The target is a hemerythrin-like domain-containing protein from Streptomycetaceae.

Target sequence: MSRRPDILGEFTADHKAVTELLDRAETAPAGSAERAELVARLTDLLFTHCAAEEEHLFPAVQHDVPEGGAMVFRSIHDHLAIGQYLSDLQGLDPADPAFDTLLRGLADTLRRHLTGEEKLLFPAARKALPAAARAALGERLRKEREELGDPE

Starting binder: MSPSLFETGLTSSELLRAMRGKEPASVEGVRELLFVASGGDPEYAEIYFDALELHVAEQEALERARRA

Structure prediction before any mutation:
């Protein structure tokens, strides 16, 4: 009945948070500290989100989804492109005109990537992976996220 | 029963840096690490490695175009 989200629901929520931060960064004034701070927060969220997909979801998709290998290849390639944009942005003063050029490239690449996952990869995973398996992956992800901030 | 990517601690950015190191041992090290991180799944590790190779080749091509 009303159960906690499975792994796809968790990543869909991540996508909403990513899109909100991206929208705010694009709306913030060019050259501003506010824009740079939003891009830094977006960077942290994206690195965490993409790593979690690569660790928890993509192996299952590659293994169990028809044509899953091709979907995973494309998503990982997108993750690498996104990571390159984020790395290049970290090296720039927000007042540098190249910052805005790279932010536009990031936004375009990221939106296409998220749409591709939500329209193709996630529906295919929902169809092919048993509900219990998706729920277990969601629980594993939540446990991991709960433990990351604690000193060990 | 397989090790997770969490146990390796690697990110896409760290793997990209290793691939750009220009050393064959660095490239083979990335391949081996992806295999371990994939839980010993050679097909998944190879998909990841293939995406890395394509990305590096694209970045090298862009660098050449900028210098031309």
């Amino acid at each position: 009945m009303s159960r906690r989200p499975d792994i796809l629901g968790e990543f869909t929520a991540d996508h909403k948070a990513v899109t909100e931060l991206l929208d705010r960064a694009e709306t913030a004034p060019a050259g501003s500290a506010e824009r740079a701070e939003l891009v830094a927060r977006l960077t942290d969220l994206l690195f965490t989100h993409c790593a979690a997909e690569e660790e928890h979801l993509f192996p299952a998709v590659q293994h169990d989804v028809p044509e899953g290998g091709a979907m995973v290849f494309r998503s990982i390639h997108d993750h690498l492109a996104i990571g390159q944009y984020l790395s290049d942005l970290q090296g720039l003063d927000p007042a540098d005109p190249a910052f805005d050029t790279l932010l536009r490239g990031l936004a375009d690449t990221l939106r296409r990537h998220l749409t591709g996952e939500e329209k193709l990869l996630f529906p295919a995973a929902r169809k092919a992976l048993p509900a219990a398996a998706r729920a277990a992956l969601g629980e594993r992800l939540r446990k991991e996220r709960e433990e990351l901030g604690d000193p060990e | 029963m397989s090790p997770s990517l969490f146990e390796t601690g690697l990110t896409s950015s760290e793997l990209l840096r290793a691939m750009r190191g220009k050393e064959p041992a660095s490239v083979e090290g990335v391949r081996e690490l992806l295999f371990v991180a994939s839980g010993g799944d050679p097909e998944y590790a190879e998909i990841y490695f293939d995406a890395l190779e394509l990305h590096v080749a694209e970045q090298e091509a862009l660098e050449r175009a900028r210098r031309a």

All structures and binding effects described here are computed, not measured.

The Glu43Arg variant shows sharply reduced predicted binding relative to the starting design. Binder Glu43, in helix 3, hydrogen-bonds to target Gln62, whereas the arginine variant has no reliable bound structure. Reversing the charge and lengthening the side chain may each contribute, so the hydrogen bond need not be the explanation.

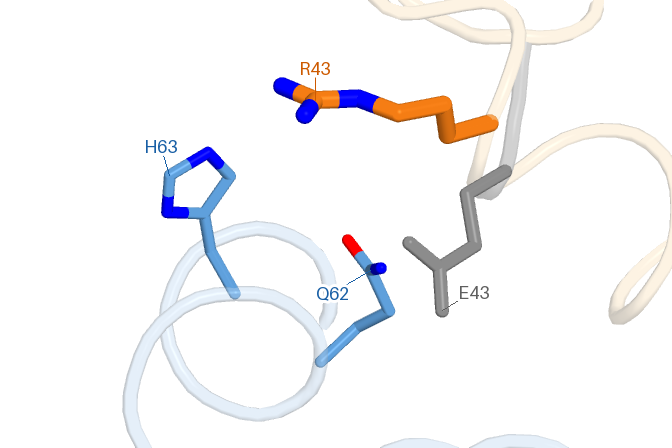
Glu43Arg is overlaid on the earlier pose near target Gln62 and His63, with the old side chain gray, the new one orange and target residues blue. These views use one predicted model apiece and draw its polar contacts as dashes; the text goes by what most predictions agree on, which may be fewer bonds.

For the Ser12Arg variant, predicted affinity declines steeply. Binder Ser12, in helix 1, only grazes target Leu80, and with arginine the binder cannot be placed with confidence. A long, charged side chain may be hard to accommodate beside that leucine.

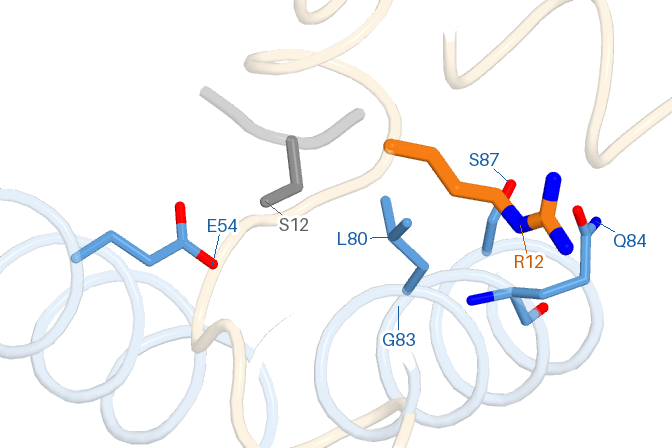
Ser12Arg is overlaid on the earlier pose near target Leu80, Gly83 and Gln84.

Phe6Arg+Ser13Glu is predicted to make the binder far less potent than the starting design. In helix 1, binder Phe6 rests against target Glu55, while binder Ser13 makes no lasting contact. No convincing complex emerges for the pair. Losing the aromatic ring is a plausible cause, but the two mutations cannot be separated.

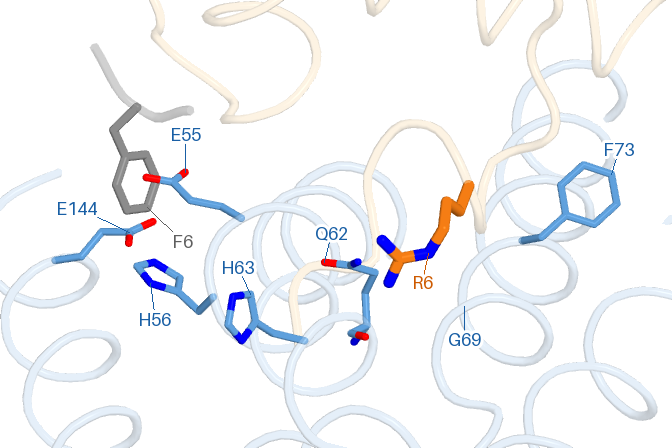
Phe6Arg is superimposed on the earlier pose, with target Glu55, His56 and Glu144 among the residues drawn.

For the Glu43His+Ala51Ser variant, the modelled interface binds much worse. Besides replacing the partner of target Gln62, it puts a hydroxyl on binder Ala51, a helix 3 residue nestled against target Phe73, Ile76 and His77. The new contacts are uncertain. Burying a polar group there could be costly, though either mutation may be responsible.

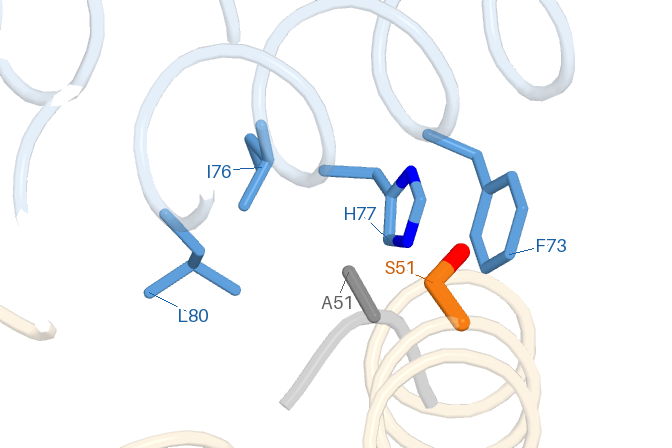
Ala51Ser is laid over the earlier pose among target Phe73, Ile76, His77 and Leu80.

If the binder is given His55Tyr, it is expected to bind the target far worse. Binder His55, in helix 3, lies against target Leu80 and Gln84 and hydrogen-bonds to the latter. The tyrosine variant has no dependable placement, perhaps because its larger ring does not fit the same space.

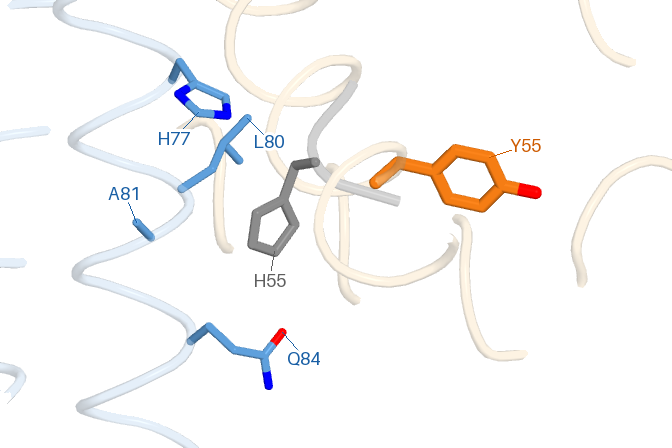
His55Tyr is overlaid on the earlier pose beside target His77, Leu80, Ala81 and Gln84.

If His55Lys+Glu58Ser is introduced, the computed verdict for binding is severe impairment. Lysine removes the ring that meets target Leu80 and Gln84, and serine is probably too short to keep the hydrogen bond from binder Glu58 to target His77. The binding mode becomes uncertain, and neither helix 3 mutation can be singled out.

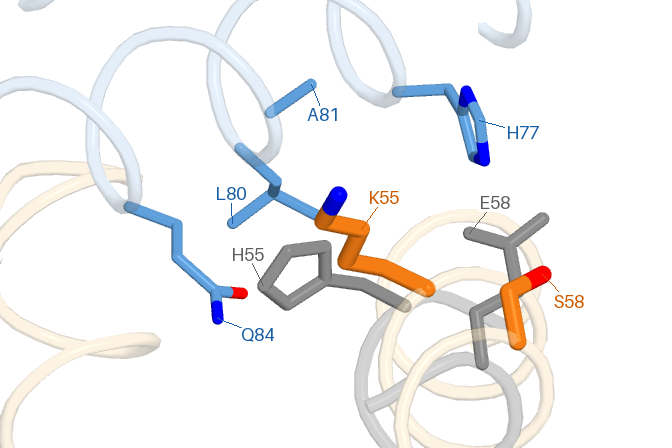
His55Lys+Glu58Ser is shown with target His77, Leu80, Ala81 and Gln84.

The Leu54Ala variant shows improved predicted binding over the starting design and becomes the working design. Binder Leu54, in helix 3, touches target Phe73 and His77, while alanine keeps only the Phe73 contact. Elsewhere, binder Phe6 gains packing against target Ala51, binder His55 loses its hydrogen bond to target Gln84, and binder Glu7 comes close to the similarly charged target Glu144. The smaller side chain may let the helix settle more comfortably against the target's aromatic ring, but these mixed changes do not clearly explain the gain.

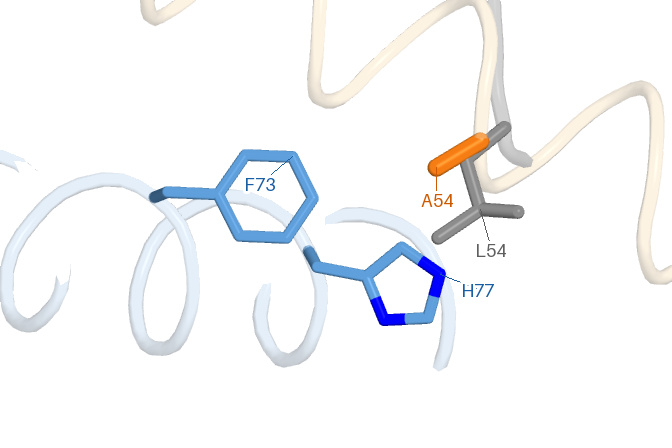
Leu54Ala is shown beside target Phe73 and His77.

For the Asp41Asn variant, built on Leu54Ala, predicted affinity falls far below that of the working design. Binder Asp41 sits in a loop and only brushes target Gln62, yet the asparagine variant yields no trustworthy complex. That slight contact does not explain the loss. Since the two side chains are similar in size, the negative charge may matter, perhaps by stabilizing the start of helix 3.

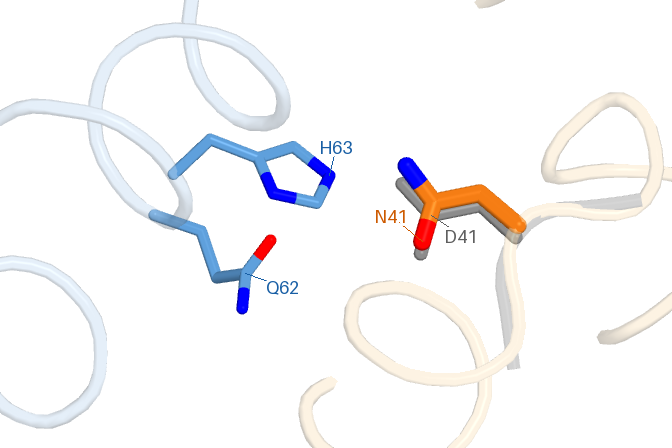
Asp41Asn is superimposed on the earlier pose near target Gln62 and His63.

Ala51Gly is predicted to leave the binder much less potent than the working design. It deletes the methyl group that meets target Phe73, Ile76 and His77, and no clear bound arrangement remains. Glycine probably leaves a gap and also makes the helix less stable. Together with the earlier serine-containing pair, this suggests a need for a small nonpolar side chain.

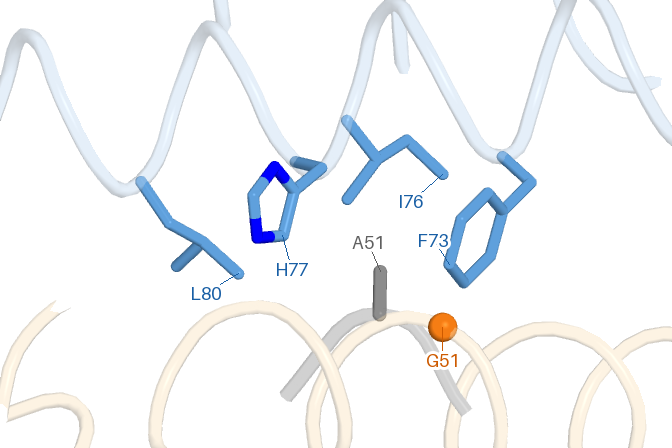
Ala51Gly is overlaid on the earlier pose among target Phe73, Ile76 and His77.

For the Phe6Leu+Asp41Asn variant, the interface is computed to bind far worse. In the working design, binder Phe6 lies against target Ala51 and Glu54, but where leucine would sit is unresolved. Asp41Asn causes a large predicted loss by itself, so this pair says little about leucine at position 6.

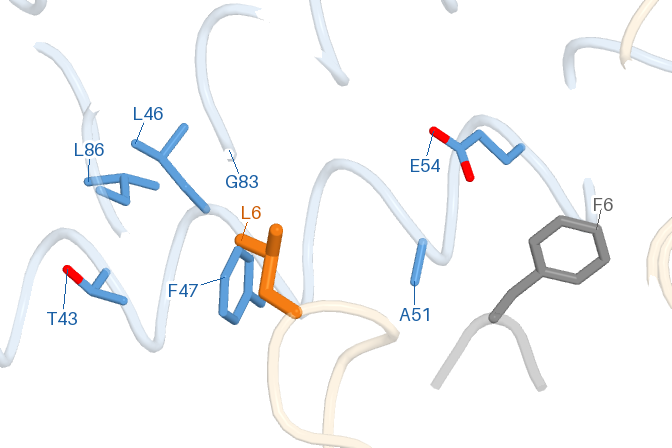
Phe6Leu is laid over the earlier pose, with target Phe47, Ala51 and Glu54 among the residues drawn.

Given Asp41Val+Tyr48Phe, the binder is expected to bind much more weakly. Binder Tyr48, in helix 3, contacts target Glu54 and Ile76 and hydrogen-bonds to the glutamate. Phenylalanine keeps the ring but lacks the hydroxyl, while valine removes the charge at binder position 41. Either loss could explain why the variant has no well-defined position on the target.

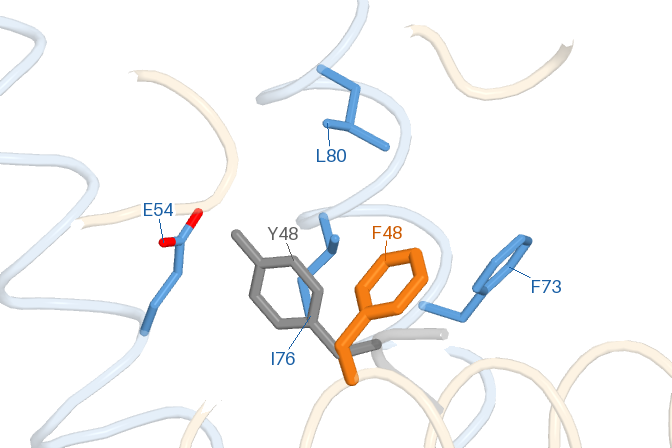
Tyr48Phe is shown with target Glu54, Phe73, Ile76 and Leu80.

If Ser12Asn+Asp41Asn is introduced, the prediction is a major impairment of binding. The original residues make only glancing contact with target Leu80 and Gln62, respectively, and their replacements cannot be located reliably. Asp41Asn is again enough to account for the result, leaving the effect of Ser12Asn unknown.

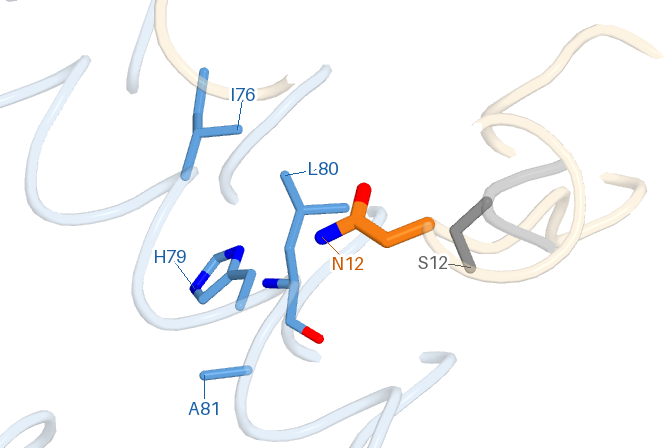
Ser12Asn is superimposed on the earlier pose near target Ile76, His79 and Leu80.

The Gly9Trp+Ala54Gln variant shows greatly reduced predicted binding. Binder Gly9, in helix 1, scarcely reaches target Phe47, and binder Ala54 rests on target Phe73. Both mutations add bulk facing an aromatic ring, and no credible complex results. Crowding at either site is possible, and at position 54 it would agree with the advantage of alanine over leucine.

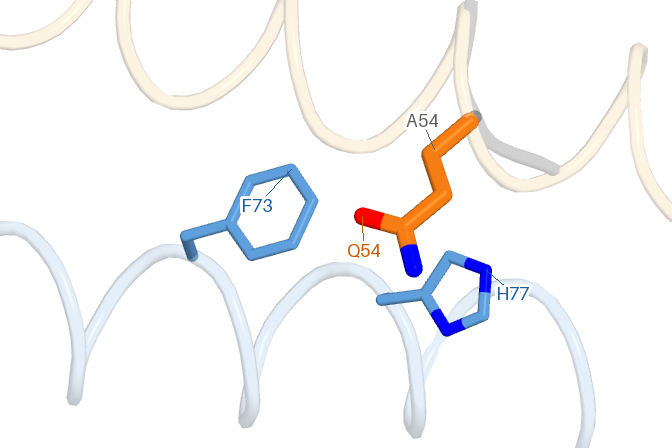
Ala54Gln is overlaid on the earlier pose beside target Phe73 and His77.

For the Tyr44Trp variant, computed affinity drops sharply. Binder Tyr44, in helix 3, fits against target Phe58, Pro59, Val72 and Ile76 and hydrogen-bonds to the backbone of target Glu54. With tryptophan, the docking is uncertain. Its wider ring system has no hydroxyl and probably cannot reproduce that combination of fit and hydrogen bonding.

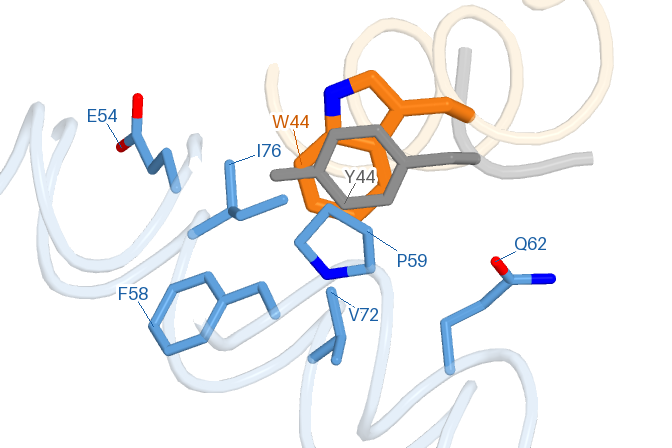
Tyr44Trp is shown among target Glu54, Phe58, Pro59, Gln62, Val72 and Ile76.

Thr11Arg+Leu52Val is predicted to make the binder far more potent, and both mutations join Leu54Ala in the working design. Binder position 11, in helix 1, has no persistent target contact as either threonine or arginine. Position 52, in helix 3, touches target Leu80 as both leucine and valine.

The contact changes lie elsewhere. Binder Phe6 gains packing against target Cys50 and His79, plus a backbone hydrogen bond to target Glu54, and binder Glu7 is no longer close to the negative charge of target Glu144. Meanwhile, binder Glu43 loses its hydrogen bond to target Gln62, and binder Tyr44 loses contact with target Ile76. Better seating of helix 1 may outweigh these losses, but neither mutation can be credited alone. The Glu43 hydrogen bond appears dispensable here, which suggests that the earlier variants at that position suffer for another reason, such as the loss of negative charge.

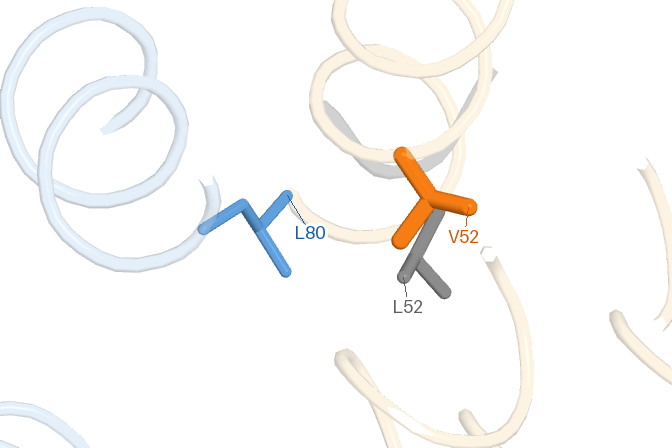
Leu52Val is shown beside target Leu80.

For the Ala51Thr variant, the modelled interface binds far worse than that of the updated working design. Binder Ala51 still meets target Phe73, Ile76 and His77, while threonine gives no secure placement. Its branched, polar side chain probably overfills the space. With glycine also disfavored, the site appears closely matched to a single methyl group.

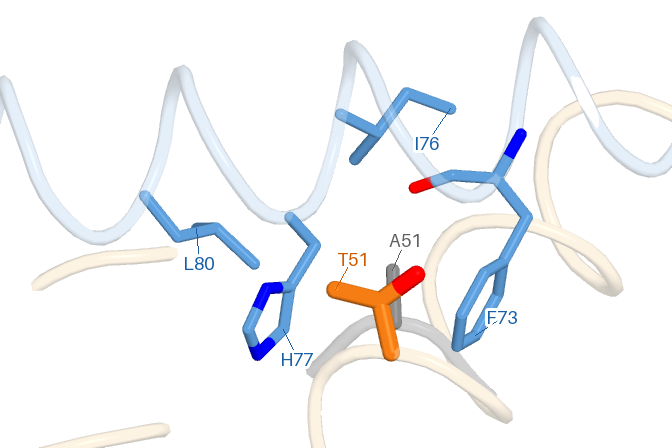
Ala51Thr is laid over the earlier pose among target Phe73, Ile76 and His77.

If the binder is given Tyr48Asn, it is expected to bind much less well. Asparagine lacks the ring that lies against target Glu54 and Ile76, and is probably too short to preserve the hydrogen bond to that glutamate. Its own contacts cannot be established. Unlike the earlier phenylalanine-containing pair, this variant ties the loss directly to binder position 48.

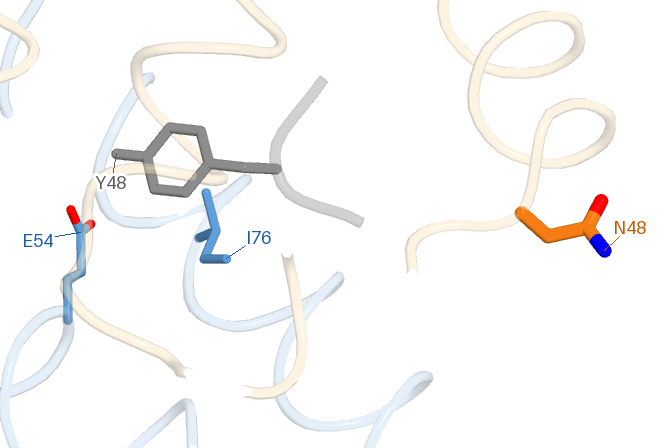
Tyr48Asn is overlaid on the earlier pose near target Glu54 and Ile76.

The best design overall is Thr11Arg+Leu52Val+Leu54Ala, with a confidently modelled interface and far better predicted binding than the start.

Final binder: MSPSLFETGLRSSELLRAMRGKEPASVEGVRELLFVASGGDPEYAEIYFDAVEAHVAEQEALERARRA

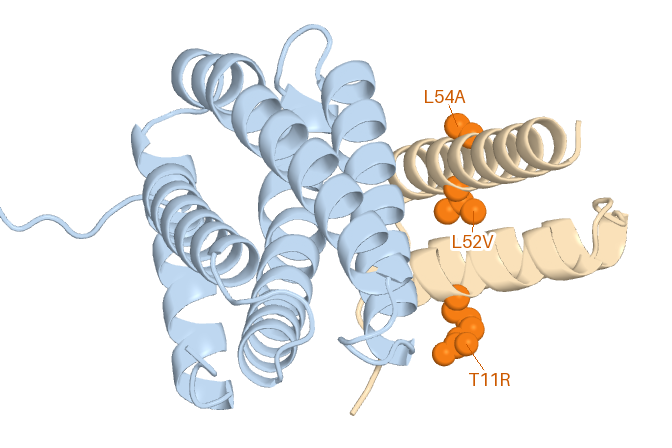
The whole final complex is shown with the target pale blue, the binder pale orange and the side chains of Thr11Arg+Leu52Val+Leu54Ala as orange spheres.

The predictions favor a binder whose helix 3 combines two tyrosines with small nonpolar residues. Binder Tyr44 and Tyr48 supply ring packing and hydrogen bonds to the backbone and side chain of target Glu54, respectively. Alanine suits binder positions 51 and 54, against target Phe73, which binder Ile47 and Asp50 also cover. Farther along, binder Val52 and His55 meet target Leu80, and binder Glu58 hydrogen-bonds to target His77. Val52 is supported only in combination with Arg11.

Helix 1 supplies the rest of the modelled interface. Binder Phe6 sits among target Phe47, Cys50, Ala51, Glu54 and His79, binder Leu10 covers target Phe47, Leu80 and Gly83, and binder Arg17 hydrogen-bonds to target Gln84. These contacts suggest an aromatic, an aliphatic and a hydrogen-bonding side chain, respectively, although no variant isolates them.

The predictions also favor keeping binder Asp41 and Glu43 acidic, even though neither is a main contact in the final complex. They argue against arginine at 12, tryptophan at 44, a short polar residue at 48, tyrosine at 55, and either shrinking or enlarging the alanine at 51.